A helix-borne tyrosine, exposed among lysines, arginines and a small hydrophobic patch of β-sheet, marks this site on the ribonuclease P protein component from Syntrophomonadaceae. The binder was a 125-residue nanobody, numbered here sequentially rather than by an antibody scheme. All structures were predicted, and all binding changes were computed from them, not measured.

Target sequence: MLNRMFRISKSKDYQHTYRNGLKIPGKYLIAYISANGMGKNRFGVVASKKVGNAVKRNKAKRRLRAIARESQGKLSQGHDIVMIARQSMVGADYNRIEKDFYTVMKKARLC

Starting nanobody: QVQLVESGGGSVQAGGSLRLSCAASGRTSSIDAMAWFRQAPGKERENVAVILLSDGKTYYAESVKGRFTISRDNAKNTVYLQMNSLKPEDTAVYYCAADENEFPLRYGGRNADYWGQGTQVTVSS

This is the structural model for those sequences.
């Protein structure tokens, strides 16, 4: 399974999602979600300096990517999903972040 | 809670300049980016200029590049919009905006966490 096929990689696609997408804040992440017309979901993951240094930001991003990867087959398809890691993720249990992810996806009606 | 207050709007002839100010107060330590938007009559509100508070990087709408400059006061949560070479099409209500995340504003998003009440800029030919 090609991880890169399920990532938003182009700046224009992030821009489209931020401009036109539905914003749904959670406890540990904020999601922006827009239809993409591709029949599959793609994920973008970002973390600002609020999350911490590069090590903390990379850890937050890896955890969100792992959650997104495990969500394959559990969500409605055809959406670009940008996830912004919140500072509250630092030190949080993976399972609580994952629960928050699915709460946010339910609010977006993707599951 | 964050409050944003704009000032400096007014009327000017085409070719002239104006400087807008936006003072942020309240829980300003949570703000990652500030921006200026404008809304002309009958048009959608548009992102005009963005400044990231962490490193000072700036982003501009194509229609204002080279004419407008966004800047900040290093000591305060105040941002400015220097508008030079003004044109009648720059006539709009200008809004200050702030967001707790840099990414939506940096990428030209149309919404933000906090908004000012707006200040009118009118450019006559």
């Amino acid at each position: 399974m090609l991880n890169r096929m399920f990532r938003i990689s182009k700046s224009k696609d992030y821009q489209h999602t931020y401009r036109n997408g539905l914003k749904i804040p959670g406890k540990y992440l904020i999601a922006y979600i827009s239809a993409n017309g591709m029949g599959k979901n793609r994920f973008g993951v970002v973390a600002s300096k609020k999350v911490g240094n590069a090590v903390k930001r990379n850890k937050a991003k890896r955890r969100l990517r792992a959650i997104a990867r495990e969500s394959q087959g559990k969500l409605s398809q055809g959406h670009d999903i940008v996830m912004i890691a919140r500072q509250s993720m630092v030190g949080a249990d993976y399972n609580r972040i994952e629960k928050d992810f699915y709460t946010v996806m339910k609010k977006a009606r993707l599951c | 809670q964050v409050q944003l207050v704009e000032s400096g709007g007014g009327s000017v002839q085409a070719g002239g300049s104006l400087r807008l100010s936006c003072a942020a107060s309240g829980r300003t330590s949570s703000i990652d980016a500030m921006a200026w938007f404008r809304q002309a009559p009958g048009k959608e509100r548009e992102n005009v200029a963005v400044i990231l508070l962490s490193d000072g990087k700036t982003y501009y709408a194509e229609s204002v590049k080279g004419r407008f400059t966004i800047s900040r006061d290093n000591a305060k949560n105040t941002v400015y919009l220097q508008m030079n070479s003004l044109k009648p099409e720059d006539t709009a209500v200008y809004y200050c905006a702030a967001d707790e995340n840099e990414f939506p504003l940096r990428y030209g998003g149309r919404n933000a966490d906090y908004w000012g009440q707006g200040t009118q800029v009118t450019v006559s030919s």

At the start, the binder's CDR3 laid Phe103, Pro104 and Tyr107 around that tyrosine, the target's Tyr18, while CDR1 met target Ser48 and Lys50.

## Candidate 1

Ser30Phe, in CDR1, scored level with the starting design and was not kept. Both residues hydrogen-bonded to target Lys50 through the backbone, which probably explains why the side chain mattered little.

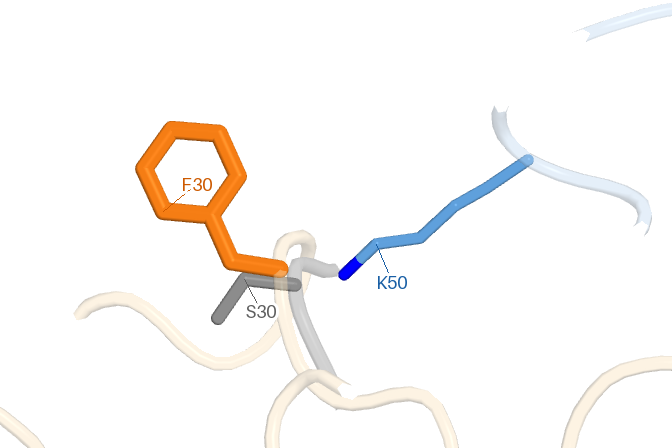
Ser30Phe beside target Lys50, with the old side chain in gray, the new one in orange and target residues in blue. Here and below, any dashes link polar atoms that lie close in one sampled model; the discussion ignores those that don't recur across predictions.

## Candidate 2

Gly108Arg + Arg110Trp, in CDR3, brought a large predicted loss. Gly108 had made a backbone hydrogen bond to target Arg19, and Arg110 had sat near that same positive charge. The variant could not be placed reliably. Losing glycine's flexibility or adding bulk may have disturbed the loop, but neither edit was isolated.

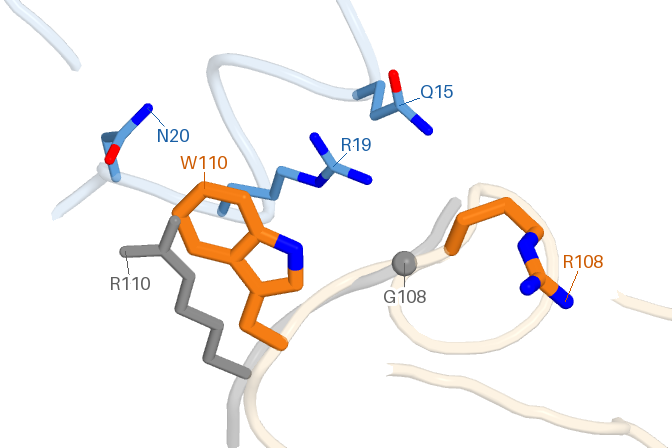
Gly108Arg + Arg110Trp with target Gln15, Arg19 and Asn20.

## Candidate 3

Asp32Trp + Asn101Leu scored far below the starting design. In CDR1, Asp32 had hydrogen-bonded to target Ser48 and rested against Lys50, while Asn101 in CDR3 had touched target Ile84. With both polar side chains made hydrophobic, no dependable binding mode emerged, and the two effects could not be separated.

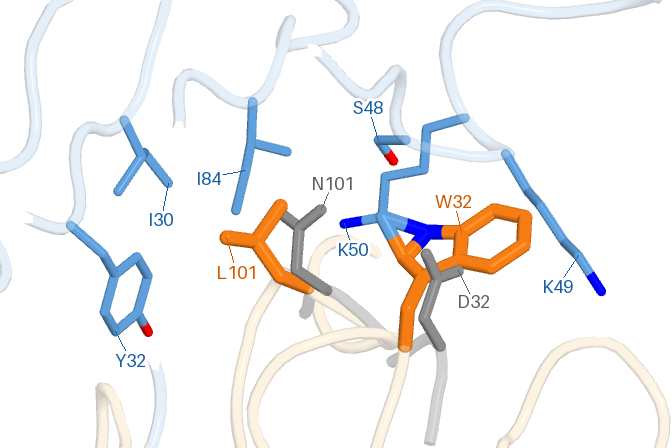
Asp32Trp + Asn101Leu near target Ser48, Lys50 and Ile84.

## Candidate 4

Ser30Leu + Ser54Asn left predicted affinity about the same and was set aside. Position 30 again kept its backbone bond to target Lys50, and position 54 in CDR2 lost a glancing contact with target Lys49. A new salt bridge from binder Asp32 to target Lys50 brought no net benefit.

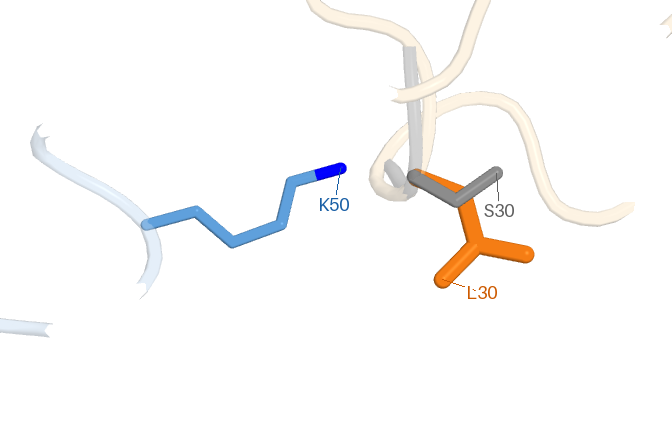
Ser30Leu beside target Lys50.

## Candidate 5

Gly109Asp, in CDR3, was computed to be favorable and became the current lead. The glycine had grazed target Tyr18 and Arg19, whereas the aspartate found no stable partner. Instead, the nanobody shifted: its Ser29 bonded to target Lys50, Glu100 paired with target Arg86, and Asn111 bonded to the backbone of target Tyr18. Glu100 gave up its bond to target Lys50, and Phe103 left target Ala47 and Ser48. A reshaped loop or extra negative charge near this basic surface may explain the gain.

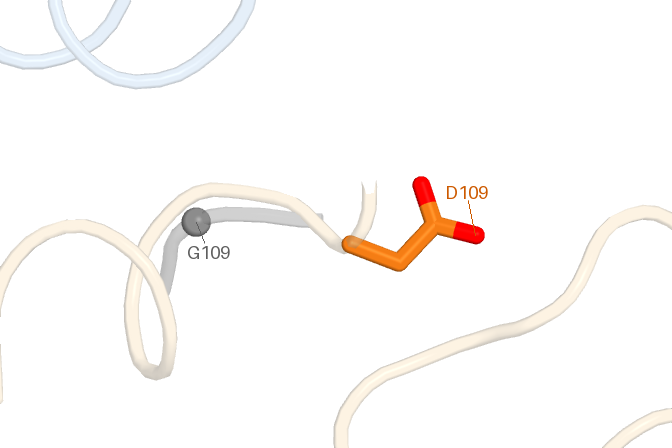
Gly109Asp, with the old binder laid onto the new pose and no target residue near enough to draw.

## Candidate 6

With Glu100Tyr, in CDR3, predicted affinity decreased. The tyrosine lay against target Ile30, Ser48, Lys50 and Arg86 and hydrogen-bonded to the backbone of Gln87. However, the salt bridge to Arg86 disappeared, and binder Phe103 came away from target Ile84. Those losses apparently outweighed the new packing in this setting.

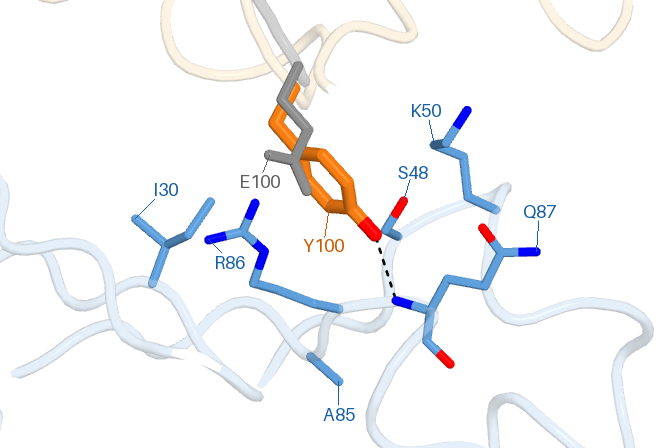
Glu100Tyr among target Ile30, Ser48, Lys50, Arg86 and Gln87.

## Candidate 7

Tyr107Ser, also in CDR3, was computed to be strongly unfavorable. The ring had covered Gln15 and Tyr18 on the target's helix, and without it the model found no convincing placement. This version of the loop seemed to depend on that packing.

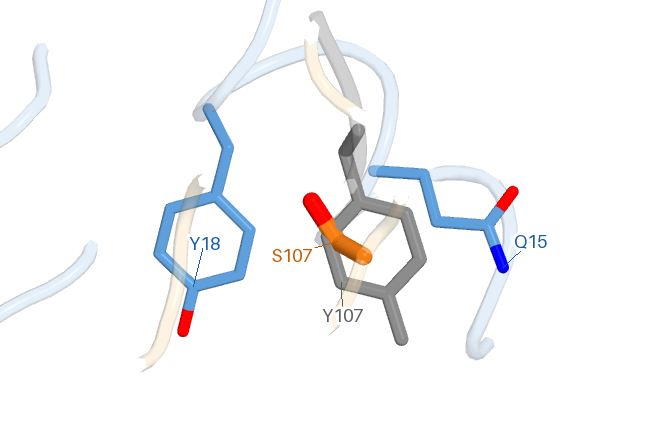
Tyr107Ser overlaid on the earlier pose, with target Gln15 and Tyr18.

## Candidate 8

Leu52Phe + Asp113Phe scored far below the current lead. Leu52 in CDR2 had leaned on target Lys49, and Asp113 in CDR3 had formed a salt bridge with target Lys23. Removing that charge pair is a plausible cause, although the variant's placement was uncertain and either edit could have contributed.

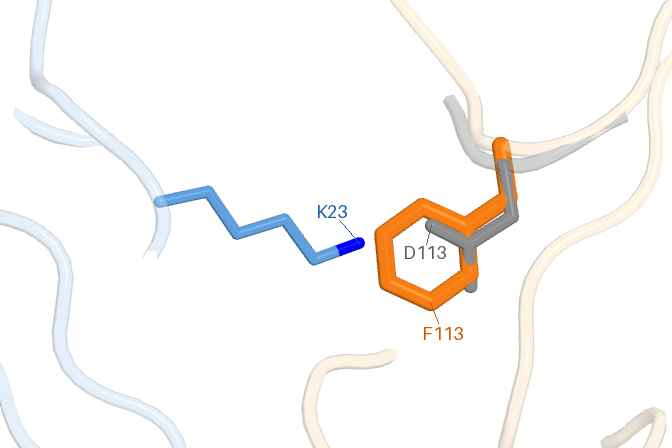
Asp113Phe overlaid on the earlier pose, beside target Lys23.

## Candidate 9

Predicted affinity decreased sharply with Arg110Asp. In the current lead, this CDR3 arginine hydrogen-bonded to target Asn20. An acid might seem suited to nearby target Arg19, but no reliable complex was predicted, suggesting that arginine's reach and hydrogen-bond donors mattered more than net charge.

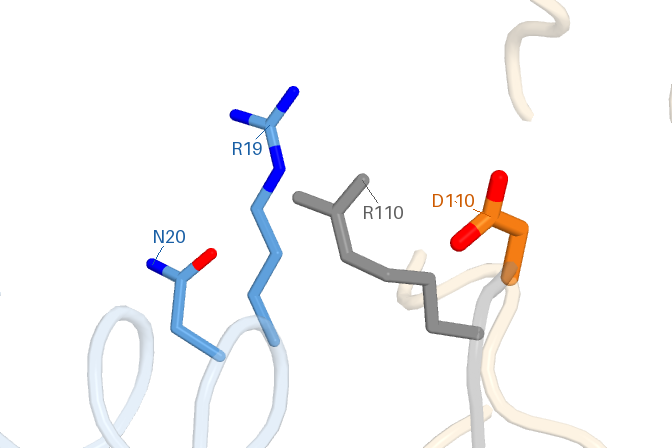
Arg110Asp overlaid on the earlier pose, with target Arg19 and Asn20.

## Candidate 10

Ile31Asp + Pro104Trp produced a large predicted loss. Ile31 in CDR1 had only brushed target Lys50, and Pro104 in CDR3 had light contacts with target Lys23 and Tyr32. These contacts hardly explain why the variant found no settled position; altered loop shape might.

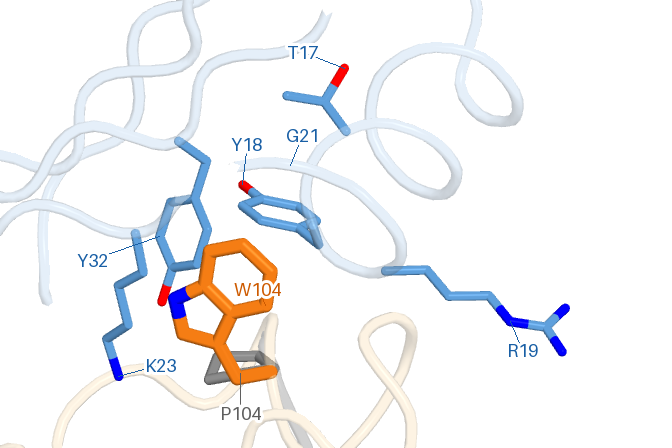
Pro104Trp overlaid on the earlier pose, near target Tyr18, Lys23 and Tyr32.

## Candidate 11

Asp32Glu was computed to be highly unfavorable. The glutamate still lay against target Lys50 and added a hydrogen bond to Ser48. Elsewhere, despite some new packing, binder Ser29 lost its bond to target Lys50, and Asn111 lost its bonds to target Gly21 and Lys23. One extra methylene may have nudged both loops out of register.

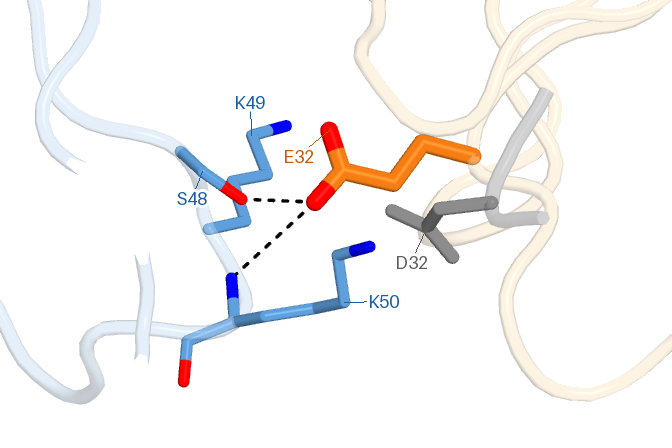
Asp32Glu with target Ser48, Lys49 and Lys50.

## Candidate 12

Leu52Asn, in CDR2, gave a predicted gain and was carried forward with Gly109Asp. The asparagine made less contact with target Lys49 than leucine had, but other binder residues closed in on that lysine: Asp55 packed against it, Tyr59 hydrogen-bonded to it and Glu102 formed a salt bridge. A smaller, polar neighbor probably let the charged group reach better partners.

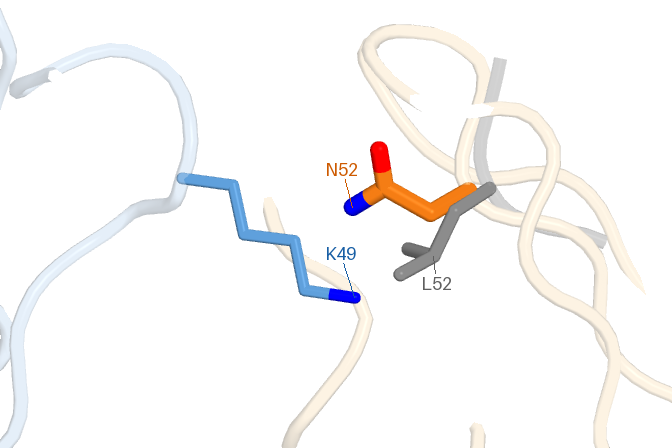
Leu52Asn beside target Lys49.

## Candidate 13

Asn101His scored below the current lead. Histidine preserved this CDR3 position's contact with target Ile84, but binder Tyr59 and Glu102 both let go of target Lys49. The larger ring may have displaced the adjacent glutamate.

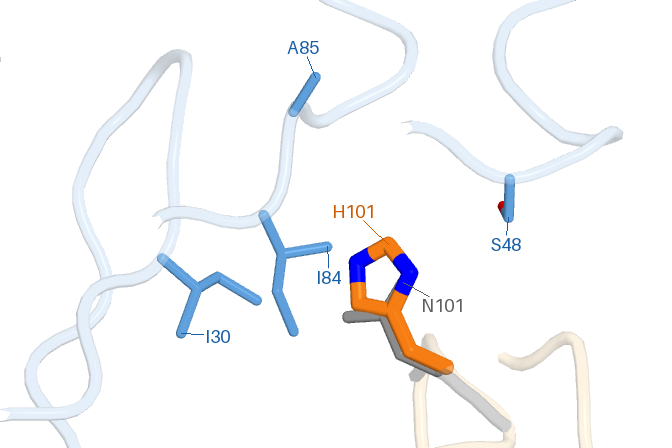
Asn101His with target Ile30, Ser48, Ile84 and Ala85.

## Candidate 14

Asp55Gln, in CDR2, was computed to be roughly neutral and was not adopted. Glutamine still rested on target Lys49, but that lysine lost its salt bridges to binder Asp55 and Glu102 and its bond to Tyr59. Binder Pro104 also left target Tyr18. The contacts do not explain why this cost so little.

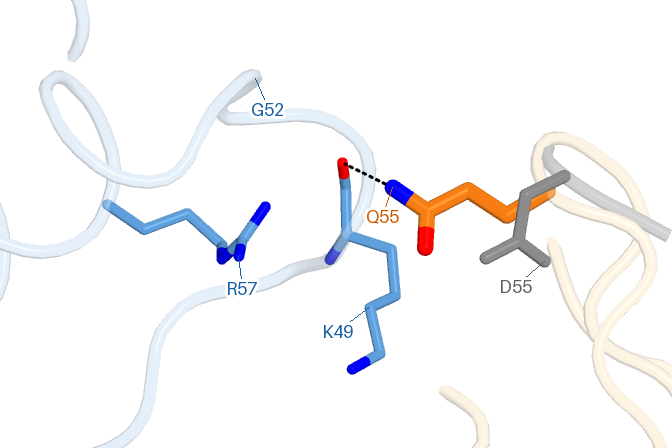
Asp55Gln with target Lys49, Gly52 and Arg57.

## Candidate 15

With Glu100Tyr + Tyr107Ser, predicted affinity increased, and both edits joined the current lead. Tyr100 traded the salt bridge with target Arg86 for packing against Ile30, Ser48, Lys50, Ile84 and Arg86, plus a hydrogen bond to the Gln87 backbone. Ser107 gave up the ring's contacts with target Gln15 and Tyr18, and its backbone bonded to Arg19. Binder Pro104 reached target Ile84, while Tyr59 lost its bond to target Lys49.

Each edit alone had been unfavorable. The smaller residue at 107 may have let CDR3 settle around Tyr100, but the single edits were tried before Leu52Asn, so that change could also have contributed.

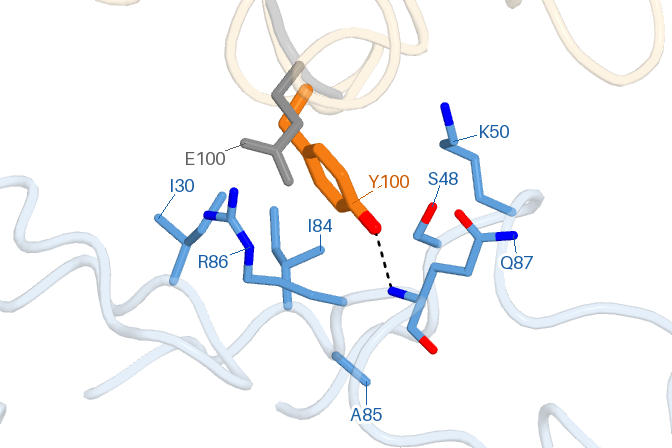
Glu100Tyr among target Ile30, Ser48, Lys50, Ile84, Arg86 and Gln87.

## Candidate 16

Ile31Thr led to a steep predicted loss. The isoleucine had scarcely met target Lys50, yet the variant had no trustworthy placement. Direct contact does not account for this, and the hydrophobic side chain may instead have supported CDR1 from within.

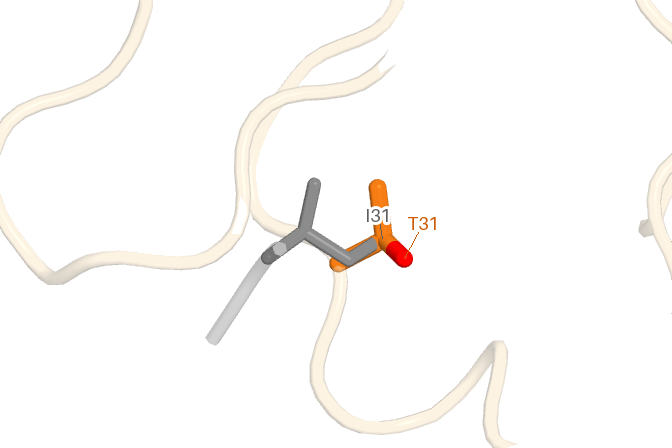
Ile31Thr, with no target residue near enough to draw.

## Candidate 17

Pro104Trp alone scored far below the current lead. The proline had nestled against target Tyr18, Tyr32 and Ile84, and its replacement left the binding mode unresolved. Tryptophan was probably too bulky for this spot, and it also lacks proline's restraint on the backbone.

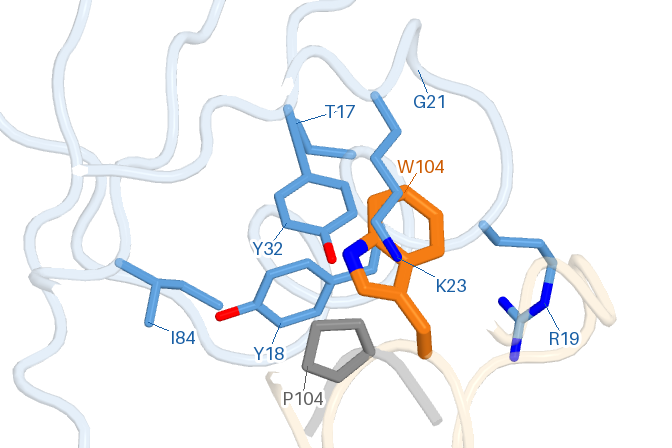
Pro104Trp overlaid on the earlier pose, near target Tyr18, Tyr32 and Ile84.

## Candidate 18

Tyr100His decreased predicted affinity greatly. Of the tyrosine's contacts, histidine retained only target Ile30, and binder Asn111 lost its bond to the backbone of target Tyr18. The smaller, more polar ring apparently could neither cover the patch nor reach target Gln87.

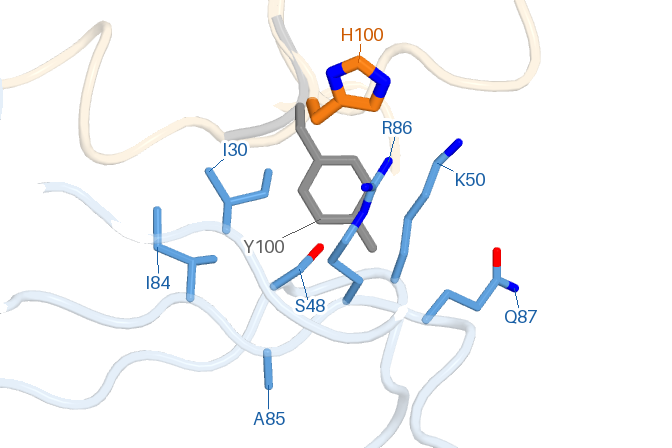
Tyr100His among target Ile30, Ile84, Arg86 and Gln87.

## The final design

The best design was candidate 15, carrying Leu52Asn + Glu100Tyr + Tyr107Ser + Gly109Asp. Its predicted affinity was far above that of the starting nanobody, and its interface was modelled with confidence.

Final nanobody: QVQLVESGGGSVQAGGSLRLSCAASGRTSSIDAMAWFRQAPGKERENVAVINLSDGKTYYAESVKGRFTISRDNAKNTVYLQMNSLKPEDTAVYYCAADYNEFPLRSGDRNADYWGQGTQVTVSS

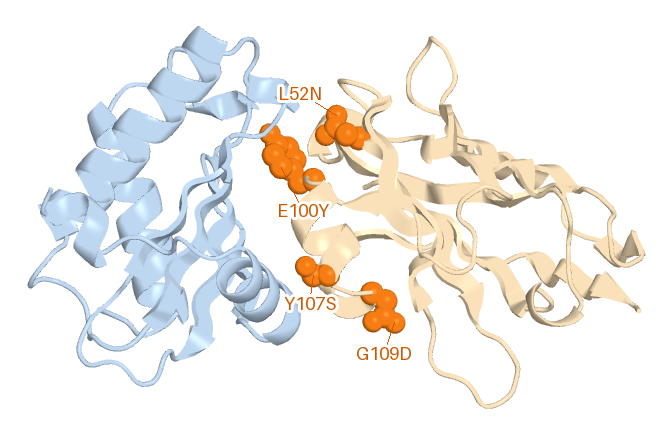
The final complex, with the target in pale blue, the binder in pale orange and the side chains changed from the start as orange spheres.

## What the target wants

The predictions favor a CDR3 that covers the target's hydrophobic patch: tyrosine at 100 over target Ile30 and Ile84, a compact proline at 104 against target Tyr18 and Tyr32, and Phe103, which was never varied, on target Tyr18 and Val46. Tyr100 was favored over glutamate only alongside Ser107, in a binder already carrying Asn52.

Around this core, they favor polar partners for the target's basic residues. A small polar residue at binder position 52 suits target Lys49, with Asp55 and Glu102 nearby, though the charge at 55 was dispensable. Binder Asp99 and Asp113 pair with target Lys23, the short Asp32 sits against target Lys50, and Arg110 and Asn111 bond to the target backbone around Tyr18 to Lys23. Aspartate at 109 appears to help indirectly.

The predictions argue against lengthening binder Asp32, enlarging Asn101 or Pro104, making Ile31 polar, reversing the charge of Arg110 or shrinking Tyr100 to histidine. Larger hydrophobic side chains at binder position 30 offered no predicted benefit.